A cysteine, the only one in the binding site, sat on a strand near the end of the target, a UbiC transcription regulator-associated domain protein from Collinsella. Around it lay exposed strand edges, hydrophobic side chains and several arginines, and facing them was a 66-residue minibinder. All structures and outcomes described here were computed with a structural model, so they are plausible but untested.

Target sequence: MFGVAKRVEVSSYDKAVEGILNHIVTCDMRPGDAFPPERELCDEIGVSRTTLRSALTHLASTHVVERRQGSGNYLCQSRPTVQLDDLSGFSEIVRSIGGEPSSHVLTRDIIPAGARVASHLYLPEDGPVFHLARLRLIGGTPAMLETSYLSLARFPGIDRFDFEDVSLSRVLADEYGAEAVHVTLRVTVARATEREASLMGIEPGDLIFLEFGTRMGSDTNPIEYYRTRYSPSHFRISCKTVM

Starting binder: FKLTKEYDENGDLVKFELELEVIKGKPSALVTLSETKLTGRYLLIVEITDPDGNTETYRMYIKKER

Predicted complex (target, then binder):
Amino acid sequence: MFGVAKRVEVSSYDKAVEGILNHIVTCDMRPGDAFPPERELCDEIGVSRTTLRSALTHLASTHVVERRQGSGNYLCQSRPTVQLDDLSGFSEIVRSIGGEPSSHVLTRDIIPAGARVASHLYLPEDGPVFHLARLRLIGGTPAMLETSYLSLARFPGIDRFDFEDVSLSRVLADEYGAEAVHVTLRVTVARATEREASLMGIEPGDLIFLEFGTRMGSDTNPIEYYRTRYSPSHFRISCKTVM
Amino acid sequence: FKLTKEYDENGDLVKFELELEVIKGKPSALVTLSETKLTGRYLLIVEITDPDGNTETYRMYIKKER
Repeated sequence: MFGVAKRVEVSSYDKAVEGILNHIVTCDMRPGDAFPPERELCDEIGVSRTTLRSALTHLASTHVVERRQGSGNYLCQSRPTVQLDDLSGFSEIVRSIGGEPSSHVLTRDIIPAGARVASHLYLPEDGPVFHLARLRLIGGTPAMLETSYLSLARFPGIDRFDFEDVSLSRVLADEYGAEAVHVTLRVTVARATEREASLMGIEPGDLIFLEFGTRMGSDTNPIEYYRTRYSPSHFRISCKTVM
Repeated sequence: FKLTKEYDENGDLVKFELELEVIKGKPSALVTLSETKLTGRYLLIVEITDPDGNTETYRMYIKKER
């Protein structure tokens, strides 16, 4: 039984895992970078060598750390990182890191906005909205489940494009002159529903990152309201902020 | 940025929300989720780096099972 928030007793193992992850962040480690020798990590984190090795073994089993016998420990290079804060579209991001993007369209319809979407897109609640849900893949492996909402009044004809092969951000820029320059987003942790788990190849109830945001143009008008689900089990996720 | 955290009576996180305003990708934050050896818990780490390179780190435990 644990006490109040921030007073949860932290085992030496948990301290080691936290210390290793914190080192990655504070030293801005890139995939393939070497960690310090284990002795130095022990001193830095304040844990025994046995505890550190247990933590490193765990992190290797989850593909965060790559252990190279006789050479040391390295930040794993095995998966592309999708940056949450990039204003570029999914396809552009994946191609920029040498990946192969693809998508399956799960939902494509025109619906009334409803209260939540209307508030984000500055629409009446009965305003028509293009509603697009896509399973997004990198190299054929599901990476994320993305739902997009766009004003049909502002983007007439947007529903005619085939978004399995065509980038939404590219269409918005090329056909409508709408380029996002600003986004306010929220990230939270949620549990996968049975449907989400089936689509993404994870177990129901597994933790996922859930992102909501509204992409804005230079004129401060909303372009797209979106909701995206990411599985930490399938790739590493990072984001940037404006501070 | 805004960081919201709510905990249950056992000290496990039941609500987490990070709100960000992003303009041209500056500056940065890193959010990671990793399993711990403690059965049934993940460690959620959030590090926010301002433009001057100063960092703030937040560490939270989340139940794997509800």

At the start, the binder's second strand paired its backbone with target Val183, Leu185 and Val187, while its third ran past target Cys239 toward Phe209. Each design made a few swaps in the best binder so far, called the reference.

The first design combined Y7H and L30F. Binder Tyr7 had no stable contact with the target, while Leu30 rested on target Ser238. For the binder carrying both swaps, the predicted association was disfavored relative to the reference. It could not be placed reliably on the target, so no contacts were available to explain the loss.

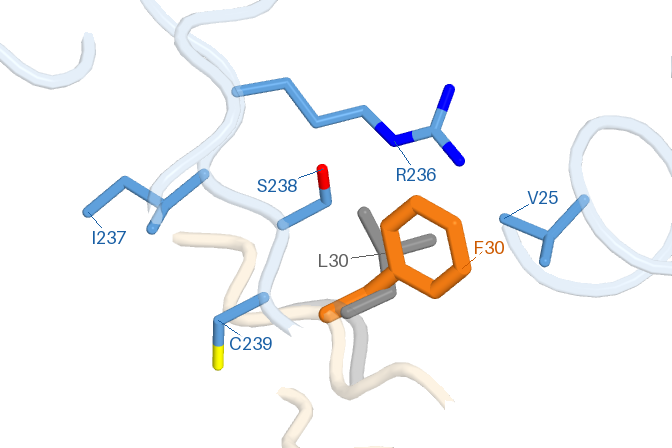
L30F is shown near target Ser238 and Cys239, with the old side chain gray, the new one orange and target residues blue. Here and below, any dashes link polar atoms that lie close in one sampled model; the discussion ignores those that don't recur across predictions.

Next came L18H and T32I. Binder Leu18 shared a backbone hydrogen bond with target Val187, and Thr32 grazed target Phe209. The computed binding call was a gain, and this became the reference. His18 kept the backbone bond, while Ile32 lay against target Arg236. The binder shifted, linking its Lys24 to target Glu179 and Val181 but losing the bond from its Ala29 to target Cys239. Isoleucine can pack along an arginine's hydrocarbon stem, which may have helped, though neither swap was tested alone.

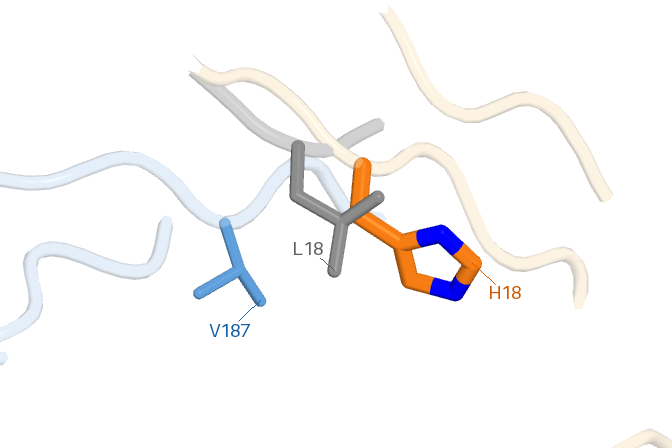
L18H is shown beside target Val187.

H18L and S34E followed. Binder His18 held the backbone bond to target Val187, and Ser34 brushed target Phe209 and Arg236. This variant was predicted to engage the target less strongly than the reference did. Leu18 kept the bond, and Glu34 touched target Leu21 and formed a salt bridge with Arg236. However, the binder moved again and its Lys24 lost both recent links, which may have outweighed the new charge pair.

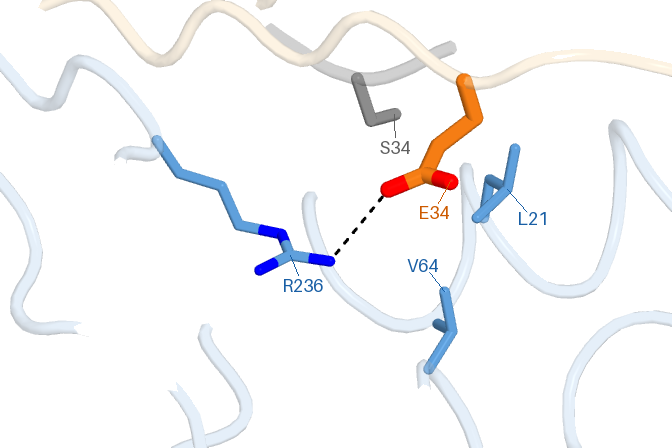
S34E is shown near target Leu21 and Arg236, with the old binder laid onto the new pose.

Another design paired E17L with V22F. Binder Glu17 formed a salt bridge with target Arg186, and Val22 met target Val183 through both packing and a backbone bond. In the model, the pair appeared severely detrimental to binding. No dependable bound arrangement emerged. Removing a charge partner or forcing a ring into a valine's space could each have been responsible.

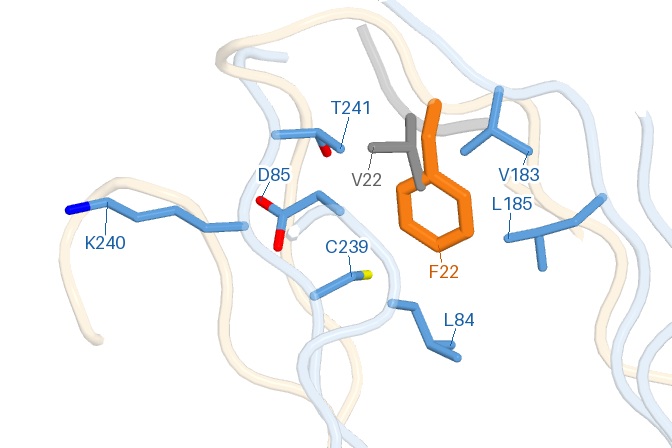
V22F is shown among target Leu84, Val183 and Leu185.

H18L was then combined with E35I. Binder His18 was bonded to the backbone of target Val187, while Glu35 lay against target Leu207 and Pro232. When these swaps entered the reference, predicted binding improved greatly, and both were carried forward. Leu18 retained the backbone bond, and Ile35 added target Ile208 and Phe209 to the glutamate's contacts. A charged group is costly to strip of water, so isoleucine probably suited this hydrophobic patch better. H18L had also appeared in a losing design, which pointed toward Ile35 without isolating it.

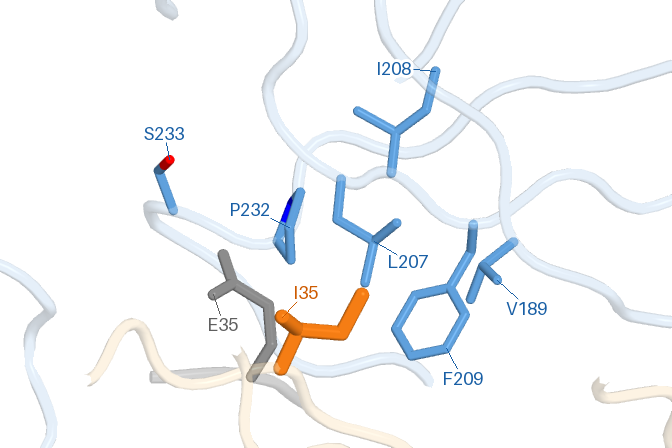
E35I is shown with target Leu207, Ile208, Phe209 and Pro232.

The next swaps were F16R and L18M. Binder Phe16 covered target Val187 and Thr188, next to the backbone bond made by Leu18. The modelled association was disfavored relative to the reference. Both positions kept their backbone bonds, with Arg16 now against target Val189 and Met18 against Val187. Trading an aromatic ring for a flexible, charged chain may have loosened the packing, although methionine could have shared the blame.

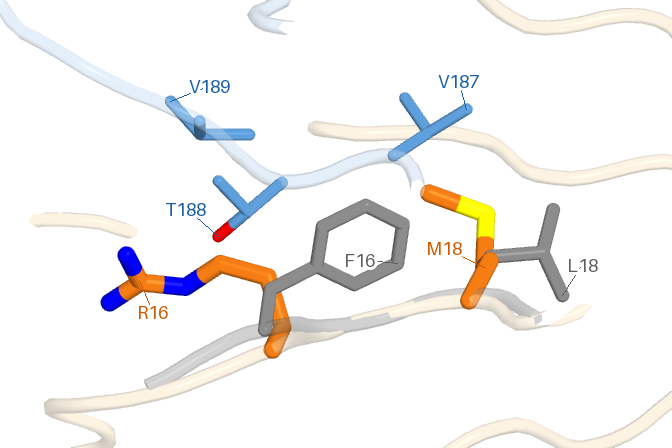
F16R and L18M are shown along target Val187, Thr188 and Val189.

L20W, V22Q, V31S and T39Y came together. Binder Leu20 nestled against target Leu185, Cys239 and Thr241, Val22 against target Leu87 and Val183, and Val31 against target Thr241. Binder Thr39 hydrogen-bonded to target Ser11 and Asp14. The predicted call was a large loss. Trp20 and Gln22 reached additional target residues, but Ser31 kept only its backbone bond, and Tyr39 exchanged the hydrogen bonds for contact with target Tyr13. Touching more does not ensure a better fit: crowding, a partly buried amide or the lost bonds could all have contributed.

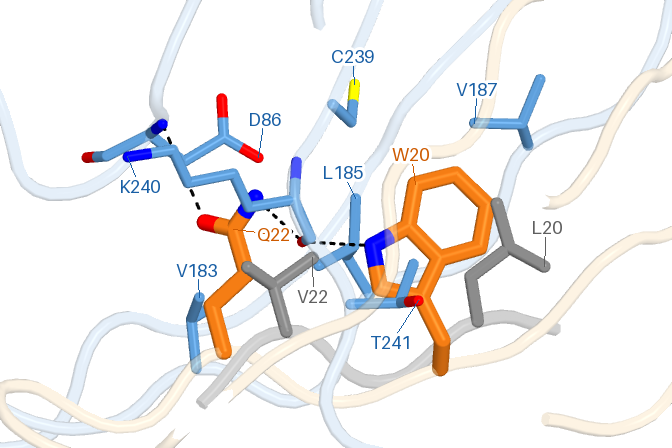
V22Q and L20W are shown with target Asp86, Val183, Leu185 and Cys239.

A further design carried L33I and Y42F. Binder Leu33 touched target Phe209 and Ile237, while Tyr42 touched target Asp206 and hydrogen-bonded to the Leu207 backbone. The variant was expected to engage the target about as strongly as the reference, which stayed in place. Ile33 still met target Phe209, and Phe42 rested on target Leu207 without the hydrogen bond, suggesting that the tyrosine hydroxyl was dispensable.

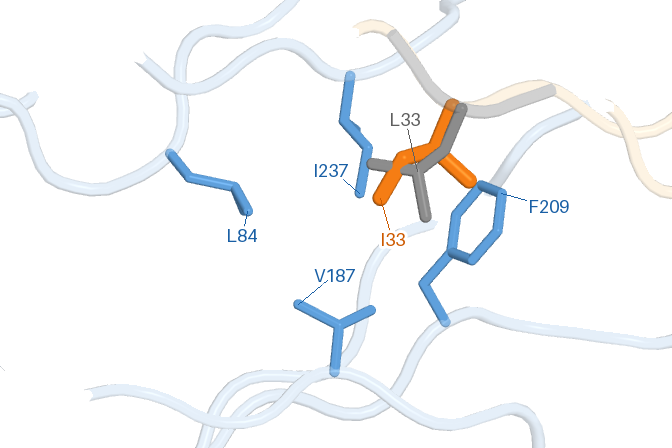
L33I is shown near target Phe209 and Ile237.

E19A was tried with L33N. Binder Glu19 touched target Thr184 and formed a salt bridge with Arg186, while Leu33 sat on target Phe209 and Ile237. The pair appeared detrimental to predicted binding. Ala19 lost the bridge, and Asn33 kept its backbone bond to target Ile237 but no longer packed there. The previous design had shed similar contacts harmlessly, so a polar amide beside target Phe209 was a plausible, unproven cause.

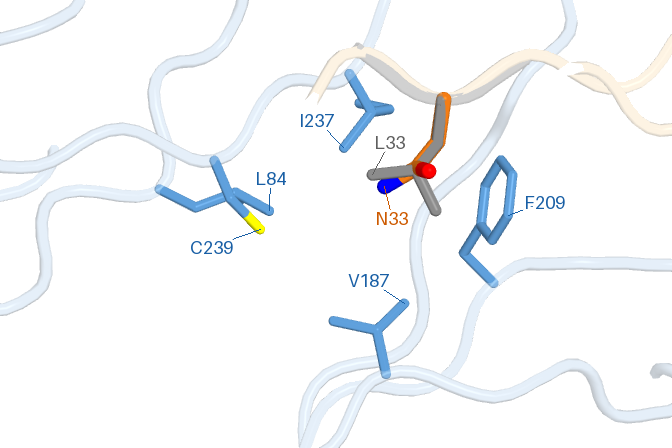
L33N is shown among target Leu84, Phe209 and Ile237.

F1Y and I45Y altered two lightly engaged positions: binder Phe1 skimmed target Thr241 and Val242, and Ile45 just reached target Leu21. With both introduced, computed binding held roughly steady, and neither was kept. Tyr1 leaned on target Met243, while Tyr45 found no lasting partner, consistent with both lying at the interface's fringe.

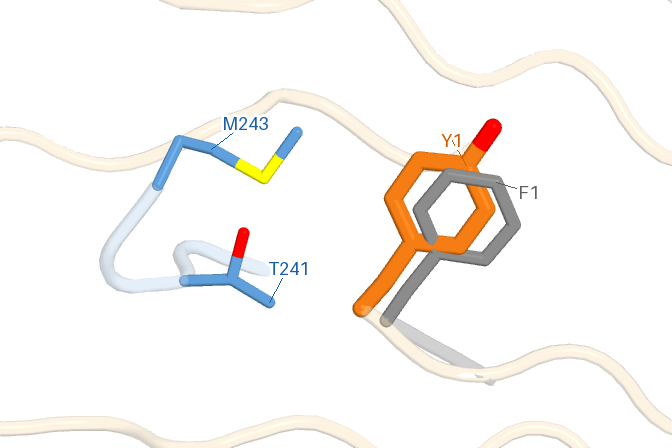
F1Y is shown beside target Thr241 and Met243.

Then came L38M and E47D. Binder Leu38 lay on target Asp14 and Val17, and Glu47 had no persistent target contact. The predicted association was on par with the reference, which was retained. Met38 touched target Asp14 and Glu18, and Asp47 remained unengaged. One hydrophobic chain apparently served about as well as another on this helix.

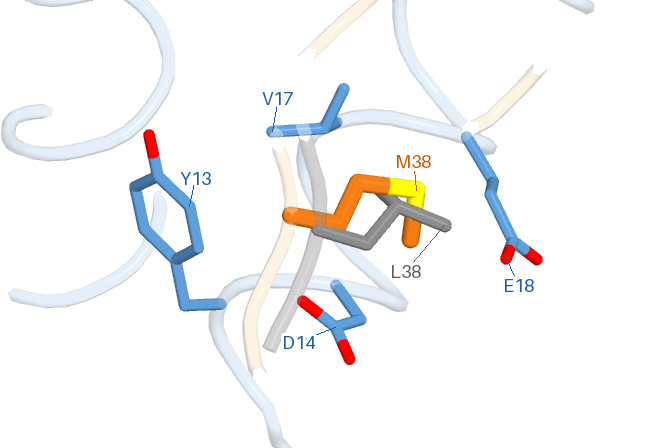
L38M is shown near target Asp14, Val17 and Glu18.

Another design joined F1I to L33I. Binder Phe1 made only glancing contact with target Thr241 and Val242, while Leu33 pressed on target Phe209 and Ile237. The modelled call was essentially no change, so the reference stood. Ile1 settled on target Thr241, and Ile33 kept both partners, again suggesting that isoleucine could stand in for leucine here.

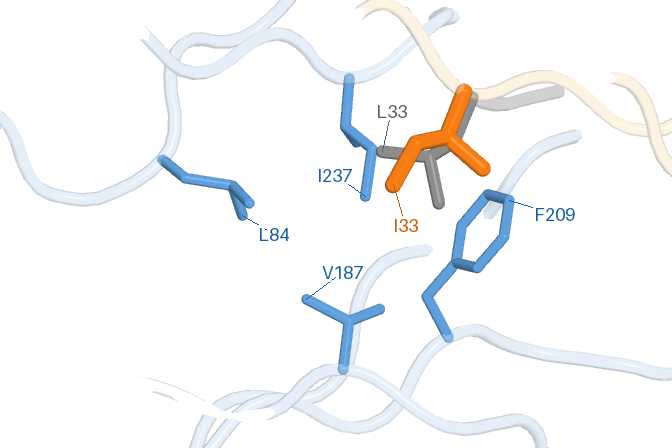
L33I is shown with target Leu84, Val187, Phe209 and Ile237.

F1M, K26E, S34E and T36Q were introduced together. Binder Lys26 rested on target Val242. The others made faint contacts: Phe1 with target Thr241 and Val242, Ser34 with target Phe209 and Arg236, and Thr36 with target Val17 and His58. This variant was predicted to engage the target more strongly and became the reference. Met1 lay on target Thr241, and Glu26 stayed on Val242. Glu34 packed against target Arg236 and formed a salt bridge with Arg79, while Gln36 hydrogen-bonded to target His58 and Thr62. Longer polar chains reaching new partners may have supplied the gain. S34E had earlier been part of a loss, however, so any benefit probably depended on its surroundings.

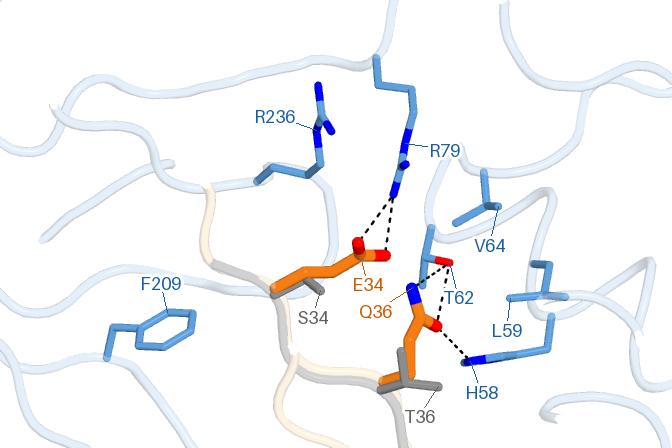
T36Q and S34E are shown with target His58, Thr62, Arg79 and Arg236.

The following design carried L18M, L33I, E34W and I62W. Binder Leu18 bonded to target Val187, Leu33 touched target Leu84, Phe209 and Ile237, Glu34 paired with target Arg79, and Ile62 met target Leu207. The set appeared detrimental to computed binding. Met18 kept its backbone bond, Ile33 lost target Leu84, and both tryptophans spread over more surface. Salt bridges from binder positions 34 and 17 vanished, although Glu19 regained one. Bulk may have been a poor substitute for charge beside target Arg79, but no swap was isolated.

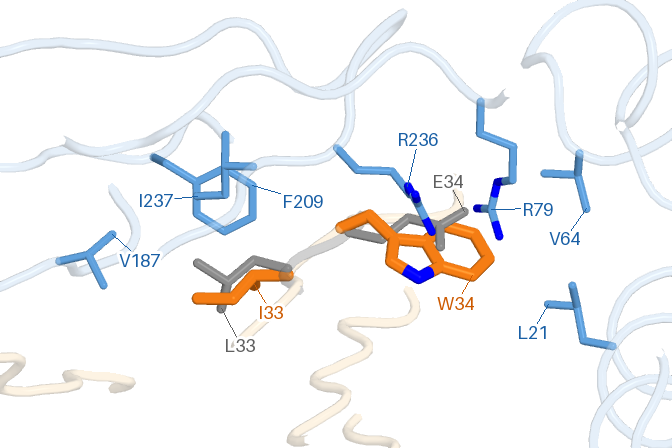
L33I and E34W are shown near target Arg79, Phe209, Arg236 and Ile237.

E17D, V31I, I32M and E34D came next. Binder Glu17 and Glu34 paired with target Arg186 and Arg79 respectively, Val31 bonded to the backbone of target Cys239, and Ile32 touched target Arg236 and Ser238. With these swaps, predicted binding held about steady, leaving the reference unchanged. Both aspartates preserved the salt bridges, Ile31 added packing on target Cys239 and Thr241, and Met32 also reached target Thr81. Chemical character seemed to matter more than exact length.

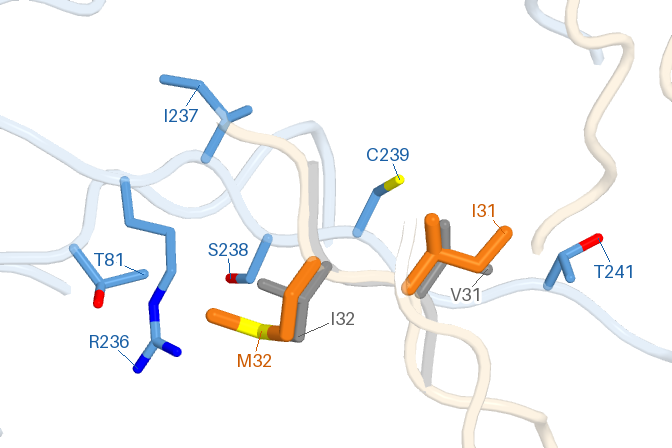
V31I and I32M are shown with target Thr81, Arg236, Cys239 and Thr241.

E21F was paired with I32L. Binder Glu21 hydrogen-bonded to target His182 and touched Val242, while Ile32 lay over target Arg236 and Ser238. The modelled association was on par with the reference, and neither swap was adopted. Phe21 moved to target Thr184 but kept its backbone bonds to Thr241 and Val242, and Leu32 matched the isoleucine's contacts. The backbone may therefore have done most of the work at position 21.

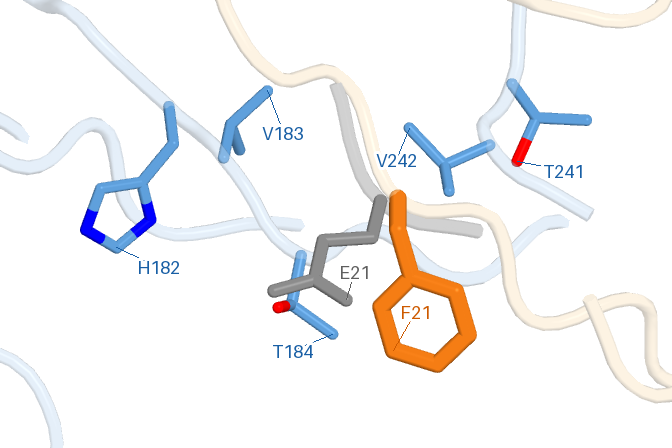
E21F is shown near target His182, Thr184 and Val242.

The best design overall carried F1M, K26E, T32I, S34E, E35I and T36Q, with Leu18 restored. It was predicted to bind far better than the starting binder, through a confidently modelled interface.

Final binder: MKLTKEYDENGDLVKFELELEVIKGEPSALVILEIQKLTGRYLLIVEITDPDGNTETYRMYIKKER

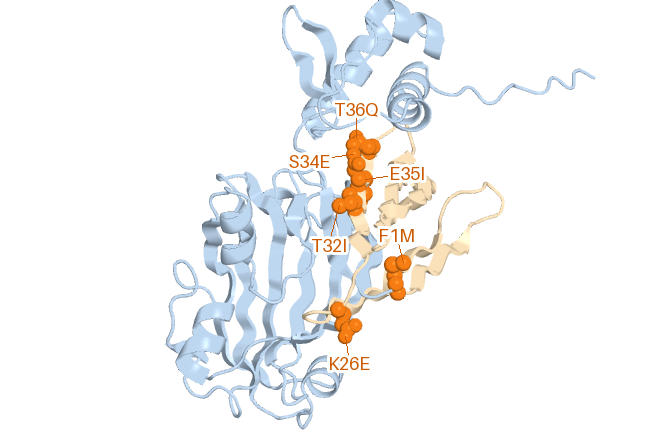
The final complex is shown with the target pale blue, the binder pale orange and side chains that differ from the start as orange spheres.

The predictions favored a binder that paired its backbone with two target strands, using positions 18 to 24 along target Val181 to Val187 and positions 29 to 33 along target Ile237 to Thr241. On that frame, they favored leucine or isoleucine at binder position 33 and isoleucine at 35, both against target Phe209, with a medium-sized hydrophobic chain at 32. Binder Phe16, Leu20 and Val22 supplied further packing. The preferred polar groups were acids at binder positions 17 and 34, facing target arginines, and glutamine at 36, facing target His58 and Thr62. Binder positions 1, 21, 38 and 45 tolerated the alternatives tried.

Since swaps always came in groups, the warnings were tentative. The predictions disfavored designs that enlarged binder positions 20, 22 or 30, put polar side chains at 16, 31 or 33, or removed the acids at 17 or 34, even when the replacements touched more of the target.